Side-chain replacements in a nanobody against a glyoxalase-family enzyme

The target was an enzyme of the catechol 2,3-dioxygenase-like lactoylglutathione lyase family, possibly one domain of it. The site consisted of two loop segments and parts of nearby strands.

Target sequence: MSAIFNHTIIAAADPAESAQFYVDILEAEHTESWGVFSNIMLSEGVMLQFASPPPGFDISPVHMAFLCTDDHFDRAVALLNERSLEYWADPQRSRLQETNTGHGGRGVYFLDPSGMYLELITKPYL

Starting nanobody (VHH) sequence: QVQLVETGGGLVQAGGSLRLSCAASGNVFSIYFTGWYRQAPGKQRELVAAIMSGGTIKYADSVQGRFTISRDNAKNAVYLQMNSLTPEDTAVYFCNAWILLGERYYDIQAYWGQGTQVTVSS

Predicted structure:
């Protein structure tokens, strides 16, 4: 039995803005925040925490993928379109405003407010 | 409650040296990050030097090789040794610290000092 992923800290230029973006896209819930962190809760007790780095430090992009249902995927893409946000079918950003089906399910790439490279998929890769 | 107090500012001639000190008082369990920032009149506050929790140090390009940041964990203090000063170094210098307050859960709070004036005359 492996360890279970429990929480991570995601760098954000504006922690509250990023937290709300993930709540909207992932259909997550805000939870108790503390210190420099804005916190949200995903299913199965997984927590995402958002914090700014100290002033003068850059935010380096990280890739994260989230599994969701087909209905959720449709709502997320609709939200991206409603907000006029770019998304891509591919990690090289060559297929603008498209989604993919190449991994047995559906997939889409987009950016969070601080440039994190996010992905939604409807079926695990493995 | 934590307070940061800067000392060591003042007037110095170009080519001279100053040593700034920043002491943290209050319920300090540990210091996660500490840094010196400066703000010249009409300019935005900019990073000068920082020490991260793992001990990695970063300097602004404009001060590299002239300034040295250090810390004394026993005194909850951070220092900035400033050598080869030029008039362009004239600014209010601020200490910043991100401090863990001794809770079992991770809880970092960020604090700023009131600032200390450094004036470098030609």
């Amino acid at each position: 039995m492996s360890a279970i992923f429990n929480h991570t800290i995601i760098a954000a230029a504006d922690p509250a803005e990023s937290a709300q973006f993930y709540v909207d896209i992932l259909e997550a819930e805000h939870t108790e925040s503390w210190g420099v962190f804005s916190n949200i809760m995903l299913s199965e007790g997984v927590m995402l925490q958002f914090a700014s780095p100290p002033p003068g430090f850059d935010i380096s992009p990280v890739h994260m993928a989230f599994l969701c249902t087909d209905d959720h995927f449709d709502r997320a893409v609709a939200l991206l379109n409603e907000r006029s946000l770019e998304y891509w079918a591919d990690p090289q950003r060559s297929r603008l405003q498209e989604t993919n089906t190449g991994h047995g399910g559906r997939g889409v790439y987009f950016l969070d407010p601080s440039g994190m490279y996010l992905e939604l998929i409807t079926k695990p890769y493995l | 409650q934590v307070q940061l107090v800067e000392t060591g500012g003042g007037l110095v001639q170009a080519g001279g040296s100053l040593r700034l000190s920043c002491a943290a008082s209050g319920n300090v369990f540990s210091i996660y990050f500490t840094g010196w920032y400066r703000q010249a009149p009409g300019k935005q506050r900019e990073l000068v030097a920082a020490i991260m929790s793992g001990g990695t140090i970063k300097y602004a390009d404009s001060v590299q090789g002239r300034f040295t940041i250090s810390r004394d964990n026993a005194k909850n203090a951070v220092y900035l040794q400033m050598n080869s000063l030029t008039p362009e170094d004239t600014a209010v210098y601020f200490c910043n610290a991100w401090i863990l307050l001794g809770e079992r859960y991770y809880d970092i709070q960020a604090y700023w000092g009131q600032g200390t004036q450094v004036t470098v005359s030609s």

All structures and binding effects here were model predictions, and experiments might show otherwise. Residues are numbered sequentially along each chain, without an antibody numbering scheme.

At the start, binder residues Phe33, Leu47, Ala50, Met52 and Lys58 surrounded Phe57 in the target's Ser52–Phe57 loop. The binder's framework residues Tyr37 and Trp112 rested on target Pro55, while CDR3 lay along the target's Trp34–Phe37 loop. This design served as the first lead, and each variant was built from and compared with the current lead.

1. F33S and Y106R replaced two of the binder's aromatic residues. Phe33, in CDR1, had packed on target Pro54 and Phe57, and Tyr106, in CDR3, on target Phe37. On this prediction, the pair would make binding much weaker, and it was discarded. No reliable pose emerged. Lost ring packing was a plausible cause, although the two effects could not be separated.

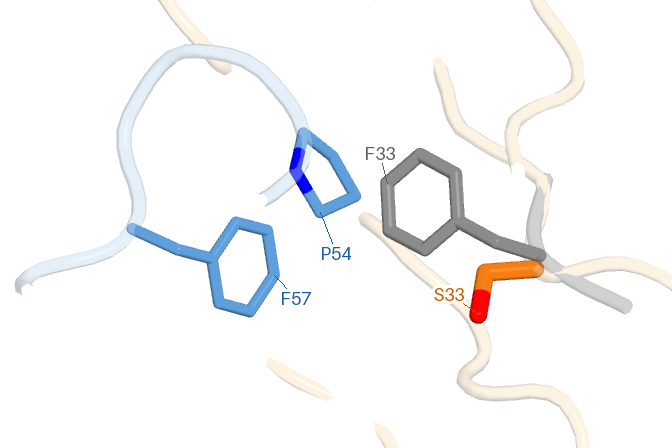
F33S laid onto the earlier design's pose beside target Pro54 and Phe57, with the old side chain gray, the new one orange and target residues blue. These views use one predicted model apiece and draw its polar contacts as dashes; some don't hold up in repeat predictions, and the text doesn't count them.

2. W98V and A110I both lay in CDR3, where Trp98 had covered target Val36, Pro53 and Pro54, and Ala110 had only grazed Val36. The result was a far worse predicted binder, so the lead stood. The model could not place it with confidence. Valine may have been too small to bridge the two target loops, or isoleucine may have crowded its neighbors.

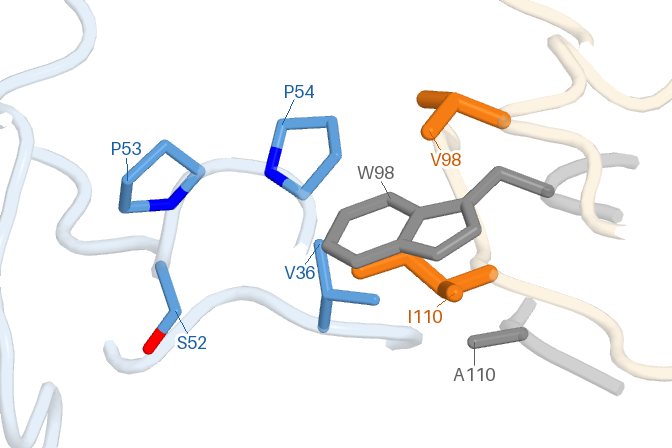
W98V and A110I with target Val36, Ser52, Pro53 and Pro54.

3. F33L exchanged the ring on target Pro54 and Phe57 for a branched aliphatic group, and N96Q lengthened a CDR3 residue with no lasting target contact. This variant lost predicted affinity and was set aside. Its pose was uncertain. Leucine preserved hydrophobic character but perhaps lacked the necessary flat face, and the part played by Gln96 was unknown.

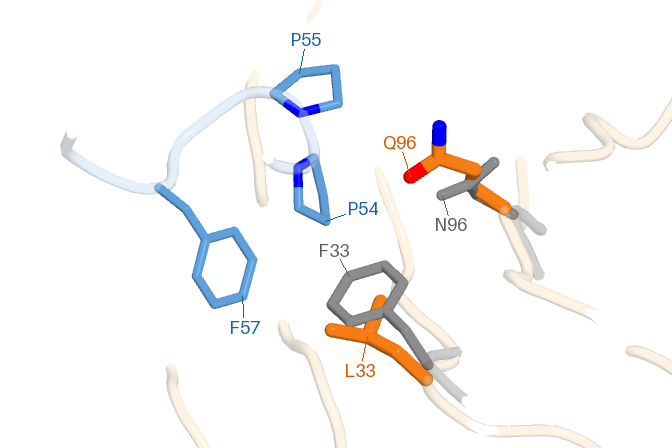
F33L and N96Q with target Pro54, Pro55 and Phe57.

4. F33R put a positive charge in place of the ring against target Pro54 and Phe57, while D107G removed a CDR3 side chain that had hydrogen-bonded to the backbone of target Gly35. The model indicated that together they would weaken binding greatly, and neither was kept. There was no dependable pose. Burying a charge against a nonpolar patch could have been costly, as could losing the hydrogen bond and loosening CDR3 with glycine.

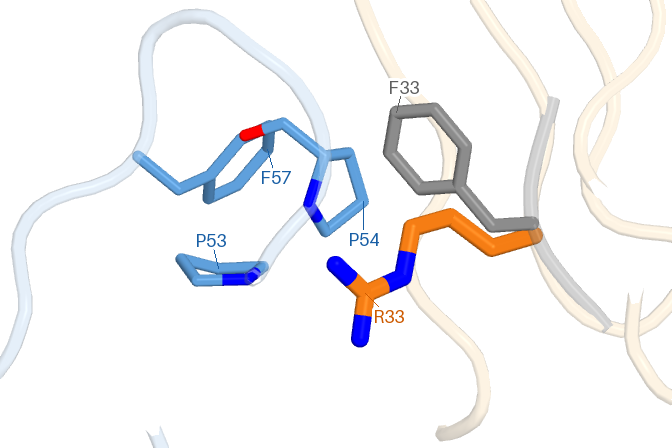
F33R laid onto the earlier design's pose, with target Pro53, Pro54 and Phe57.

5. F33Y added a hydroxyl to the ring contacting target Pro54 and Phe57, and D107E lengthened the acid that had bonded to target Gly35. The prediction was a much poorer binder, leaving the lead unchanged. No trustworthy placement was found. Both replacements were conservative, which suggested that at least one of these positions depended on precise size or geometry.

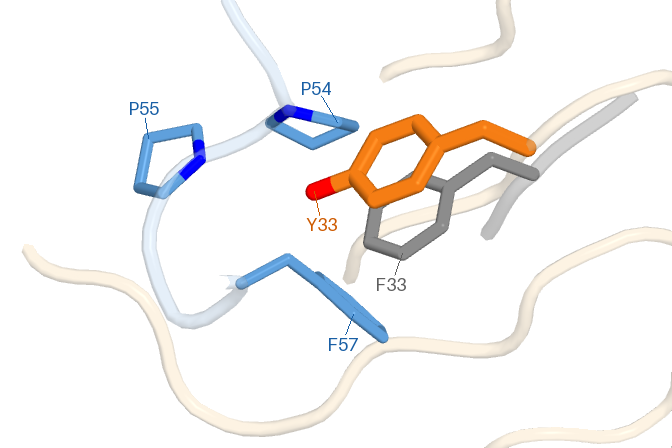
F33Y with target Pro54, Pro55 and Phe57.

6. F33S was next paired with Y106H, again altering the binder's contacts with target Pro54, Phe57 and Phe37. The variant lost a great deal of computed affinity and was dropped. Its position on the target was unresolved. Neither histidine nor arginine at 106 had worked alongside Ser33, so the shared serine was a suspect, and little could be concluded about position 106.

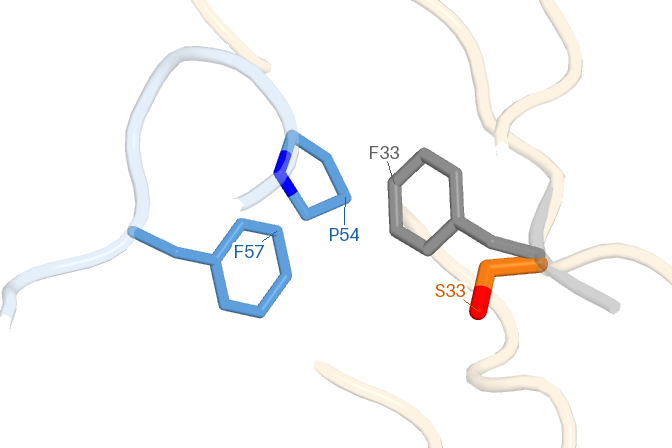
F33S laid onto the earlier design's pose, with target Pro54 and Phe57.

7. D107N and I108T changed adjacent CDR3 residues. Asp107 had bonded to the backbone of target Gly35, and Ile108 had formed a backbone-to-backbone hydrogen bond with target Val36. On this prediction, they would make binding weaker, so the starting design remained the lead. The pose was again unreliable. Asparagine is a weaker hydrogen-bond acceptor than aspartate, and threonine is more polar than isoleucine, so either might have unsettled this stretch.

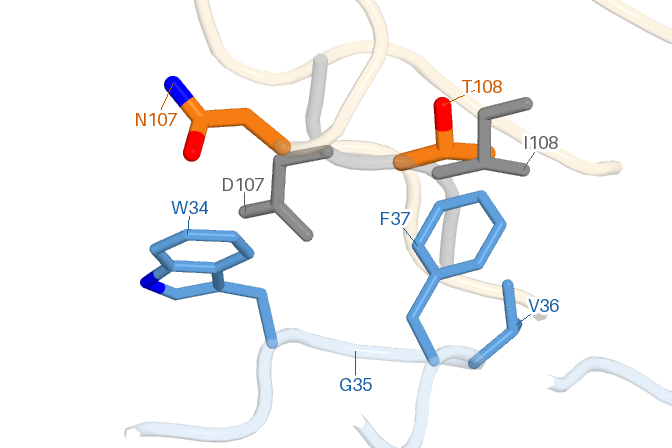
D107N and I108T with target Trp34, Gly35, Val36 and Phe37.

8. M52F replaced a CDR2 methionine lying on target Phe57, and W98Y replaced the tryptophan over target Val36, Pro53 and Pro54. The model returned a better binder, which became the current lead. Phe52 still packed on Phe57, and Tyr98 retained Val36 and Pro54 but not Pro53. Elsewhere, binder Ile108 began packing on Val36, and binder Lys58 lost its hydrogen bond to the backbone of target Gly56. A ring at 52 may have suited Phe57 better, or the smaller ring at 98 may have let CDR3 settle closer, but neither replacement could be credited alone.

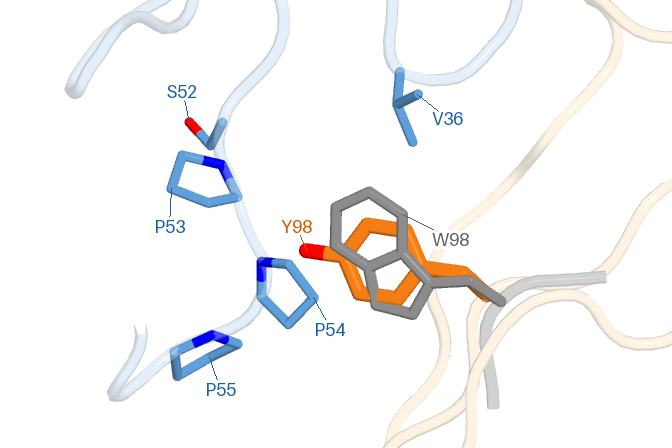
W98Y with target Val36, Ser52, Pro53, Pro54 and Pro55.

9. I108L and Q109Y followed in CDR3. Ile108 had been packing on target Val36 and bonding to its backbone, whereas Gln109 had scarcely reached target Gly35 and Val36. The variant gained predicted affinity, and both replacements were carried forward. Leu108 preserved the Val36 contacts and also reached target Phe37, while Tyr109 lay against Gly35. Glycine leaves its backbone exposed to a flat ring, so closer coverage of this loop by either or both residues was a likely explanation.

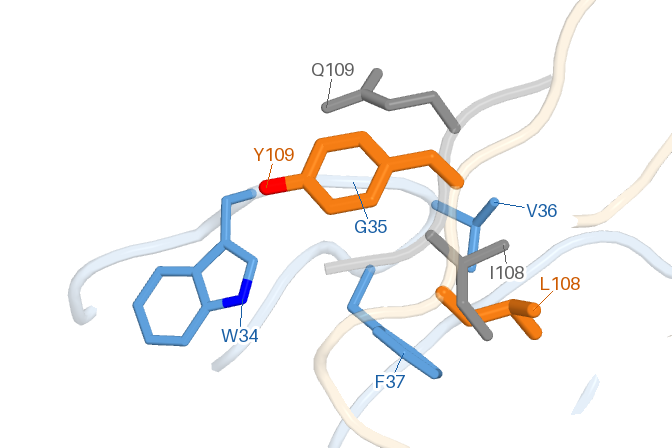
I108L and Q109Y with target Trp34, Gly35, Val36 and Phe37.

10. Y106D was made alone. In the current lead, Tyr106 packed on target Trp34 and hydrogen-bonded to it through its own backbone. The replacement was predicted to make binding stronger, and it joined the lead. Asp106 kept both interactions, packed on target Phe37 and formed a hydrogen bond with target Gln49. The short carboxylate probably fitted where the loop met the strand, giving the glutamine amide a partner.

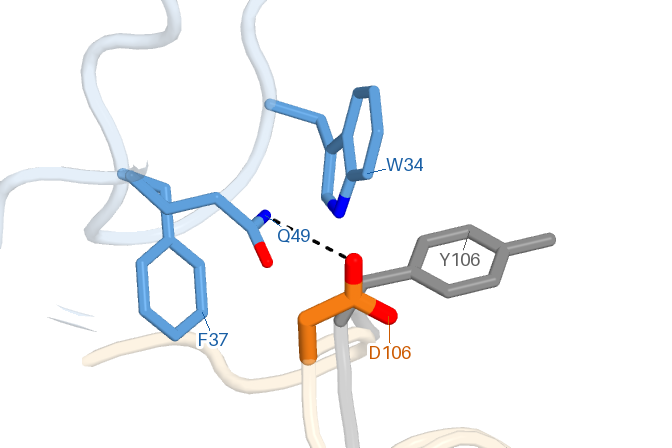
Y106D with target Trp34, Phe37 and Gln49.

11. A50L enlarged a CDR2 residue against target Phe57, and D106E extended the acid contacting target Trp34, Phe37 and Gln49. The computed outcome was a far worse binder, which was not retained. No convincing pose was obtained. Leucine may have filled the space that Phe57 needed, or glutamate may have overshot Gln49 despite carrying the same charge as aspartate.

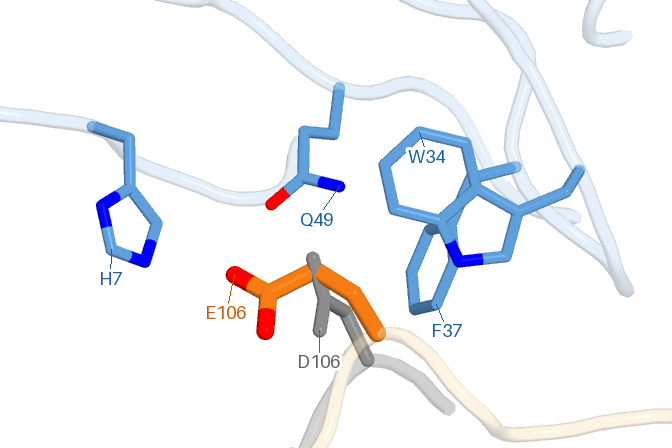
D106E with target His7, Trp34, Phe37 and Gln49.

12. K58M removed the charge from a CDR2 residue that packed on target Phe57. The variant kept about the same predicted affinity, and the lead retained lysine. Met58 packed on Phe57 too. This suggested that the contact relied on the long nonpolar stretch common to both side chains, with little need for the charge.

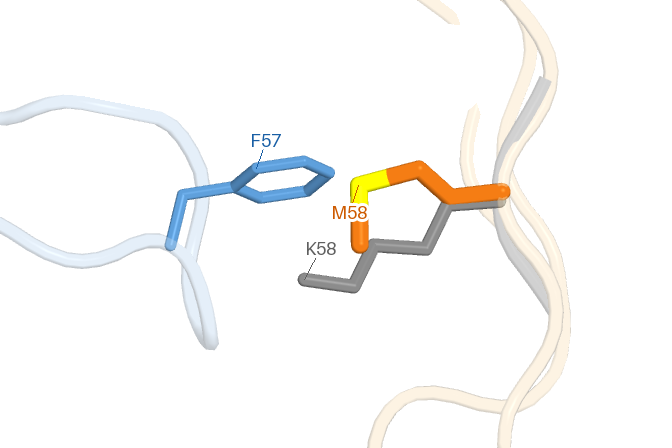
K58M with target Phe57.

13. F33L was now tested alone, at the ring that still touched target Pro54 and Phe57. On this prediction, it would make binding weaker, so Phe33 stayed. Leu33 held on to Pro54 but no longer reached Phe57. Phenylalanine apparently had the shape to span both, consistent with the earlier losses involving this position.

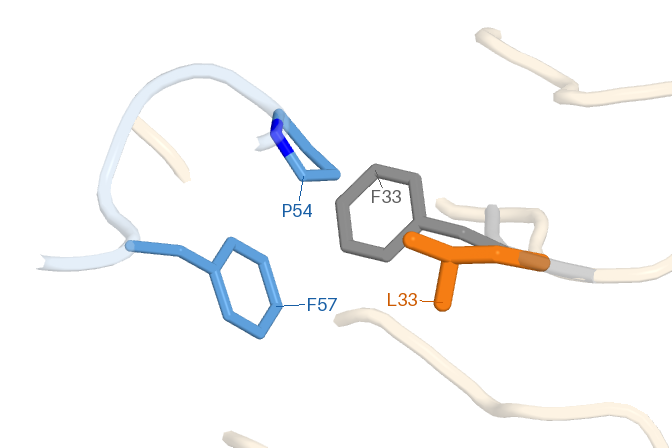
F33L with target Pro54 and Phe57.

14. Y105F and L108F both altered CDR3. In the current lead, Tyr105 hydrogen-bonded to target His7 and Gln49 and packed on His7 and Ile9, while Leu108 made its backbone bond and packing contact with target Val36. The pair gave a much worse predicted binder and was discarded. Phe108 maintained the Val36 interactions, but Phe105 had no persistent contact with the target. The missing hydroxyl was therefore the likelier cause, since it could have anchored the ring to the strands, although a cost from Phe108 was not excluded.

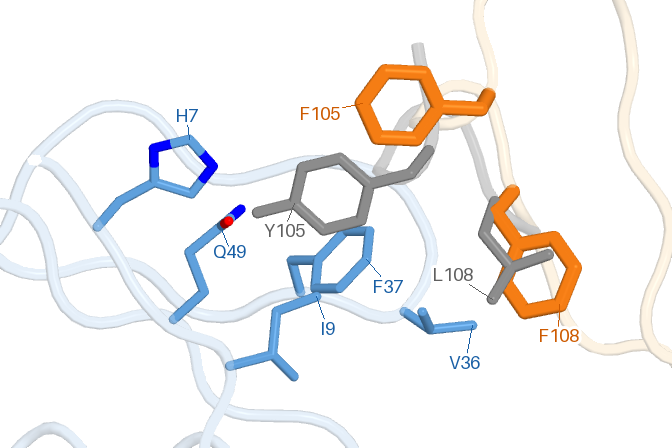
Y105F and L108F with target His7, Ile9, Val36, Phe37 and Gln49.

15. F33G removed the side chain contacting target Pro54 and Phe57, and Y109N exchanged the ring on target Gly35 for a small amide. The variant lost much of its modelled affinity, and the lead was unchanged. It could not be positioned reliably. Packing had probably been stripped from both target loops, in proportions that remained unknown.

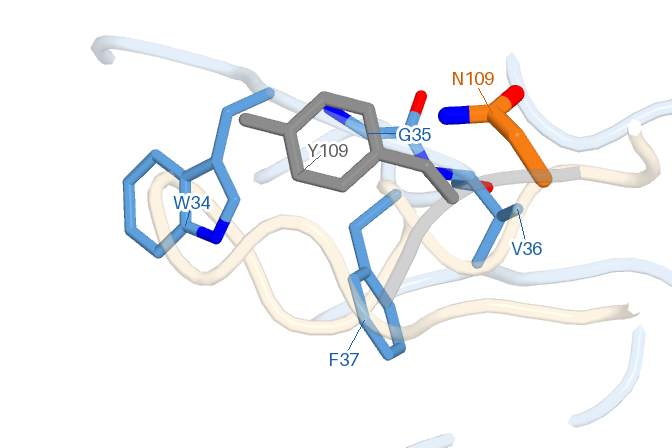
Y109N laid onto the earlier design's pose, with target Trp34, Gly35, Val36 and Phe37.

16. F33W and F52S changed two binder rings that packed on target Phe57, the first of which also touched Pro54. The forecast was a far poorer binder, and both were left out. Trp33 kept both contacts, whereas Ser52 made no stable one. Farther away, binder Tyr105 gained packing on target Gln49, and binder Asp106 lost its hydrogen bond to that residue. Uncovering one side of Phe57 probably mattered, though the bulkier tryptophan might also have shifted the fit.

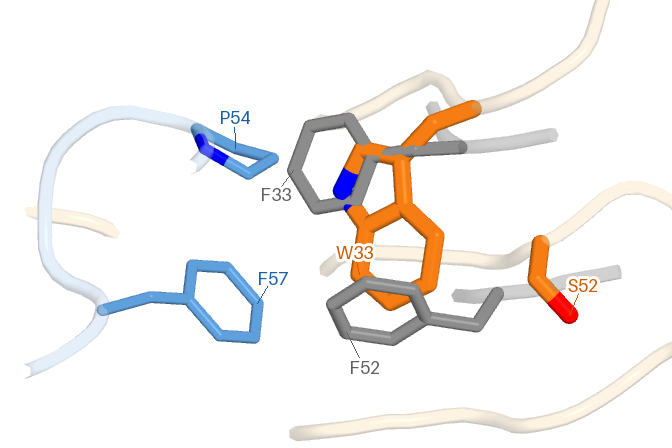
F33W and F52S with target Pro54 and Phe57.

17. Y98V shortened the CDR3 residue lying between target Val36 and Pro54. This variant lost predicted affinity, so Tyr98 was kept. Val98 made no consistent target contact, and added packing of binder Leu108 on target Phe37 did not compensate. Tryptophan and tyrosine had both bridged the loops from this position, which suggested that a large ring was needed to cross the gap.

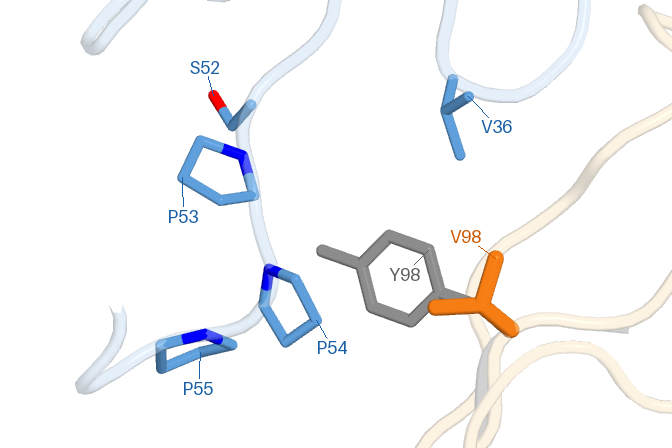
Y98V with target Val36, Ser52, Pro53, Pro54 and Pro55.

The best design overall was variant 10, carrying M52F, W98Y, Y106D, I108L and Q109Y. It was predicted to bind far better than the starting nanobody, although its modelled interface was only moderately confident.

Final nanobody sequence: QVQLVETGGGLVQAGGSLRLSCAASGNVFSIYFTGWYRQAPGKQRELVAAIFSGGTIKYADSVQGRFTISRDNAKNAVYLQMNSLTPEDTAVYFCNAYILLGERYDDLYAYWGQGTQVTVSS

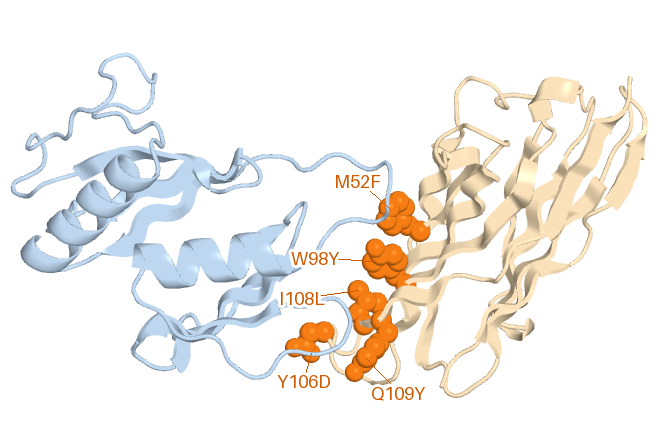
The whole final complex, with the target pale blue, the binder pale orange and side chains that differ from the start shown as orange spheres.

Against this target, the predictions favored a largely nonpolar enclosure for Phe57 and the neighboring prolines. On the binder, that meant phenylalanine at 33 and 52, a small residue at 50, and a long side chain, lysine or methionine, at 58. Framework residues Tyr37, Leu47 and Trp112 completed this surface but were never varied. An aromatic ring at 98, tyrosine in the best design, linked target Pro54 to Val36.

Along CDR3, the predictions favored a hydrophobic residue at 108 with its backbone paired to target Val36, and tyrosine at 109 over target Gly35. Near the strands they favored well-placed polar groups: the binder's Tyr105 hydroxyl toward target His7 and Gln49, and its short Asp106 toward Gln49.

The clearest things to avoid were leucine at 33 and valine at 98, each of which weakened predicted binding on its own. Other replacements at 33, enlarging 50 or lengthening 106, shrinking 52 or 109, removing the hydroxyl at 105 and replacing Asp107 were also disfavored, but only in paired replacements, so their individual costs remained uncertain.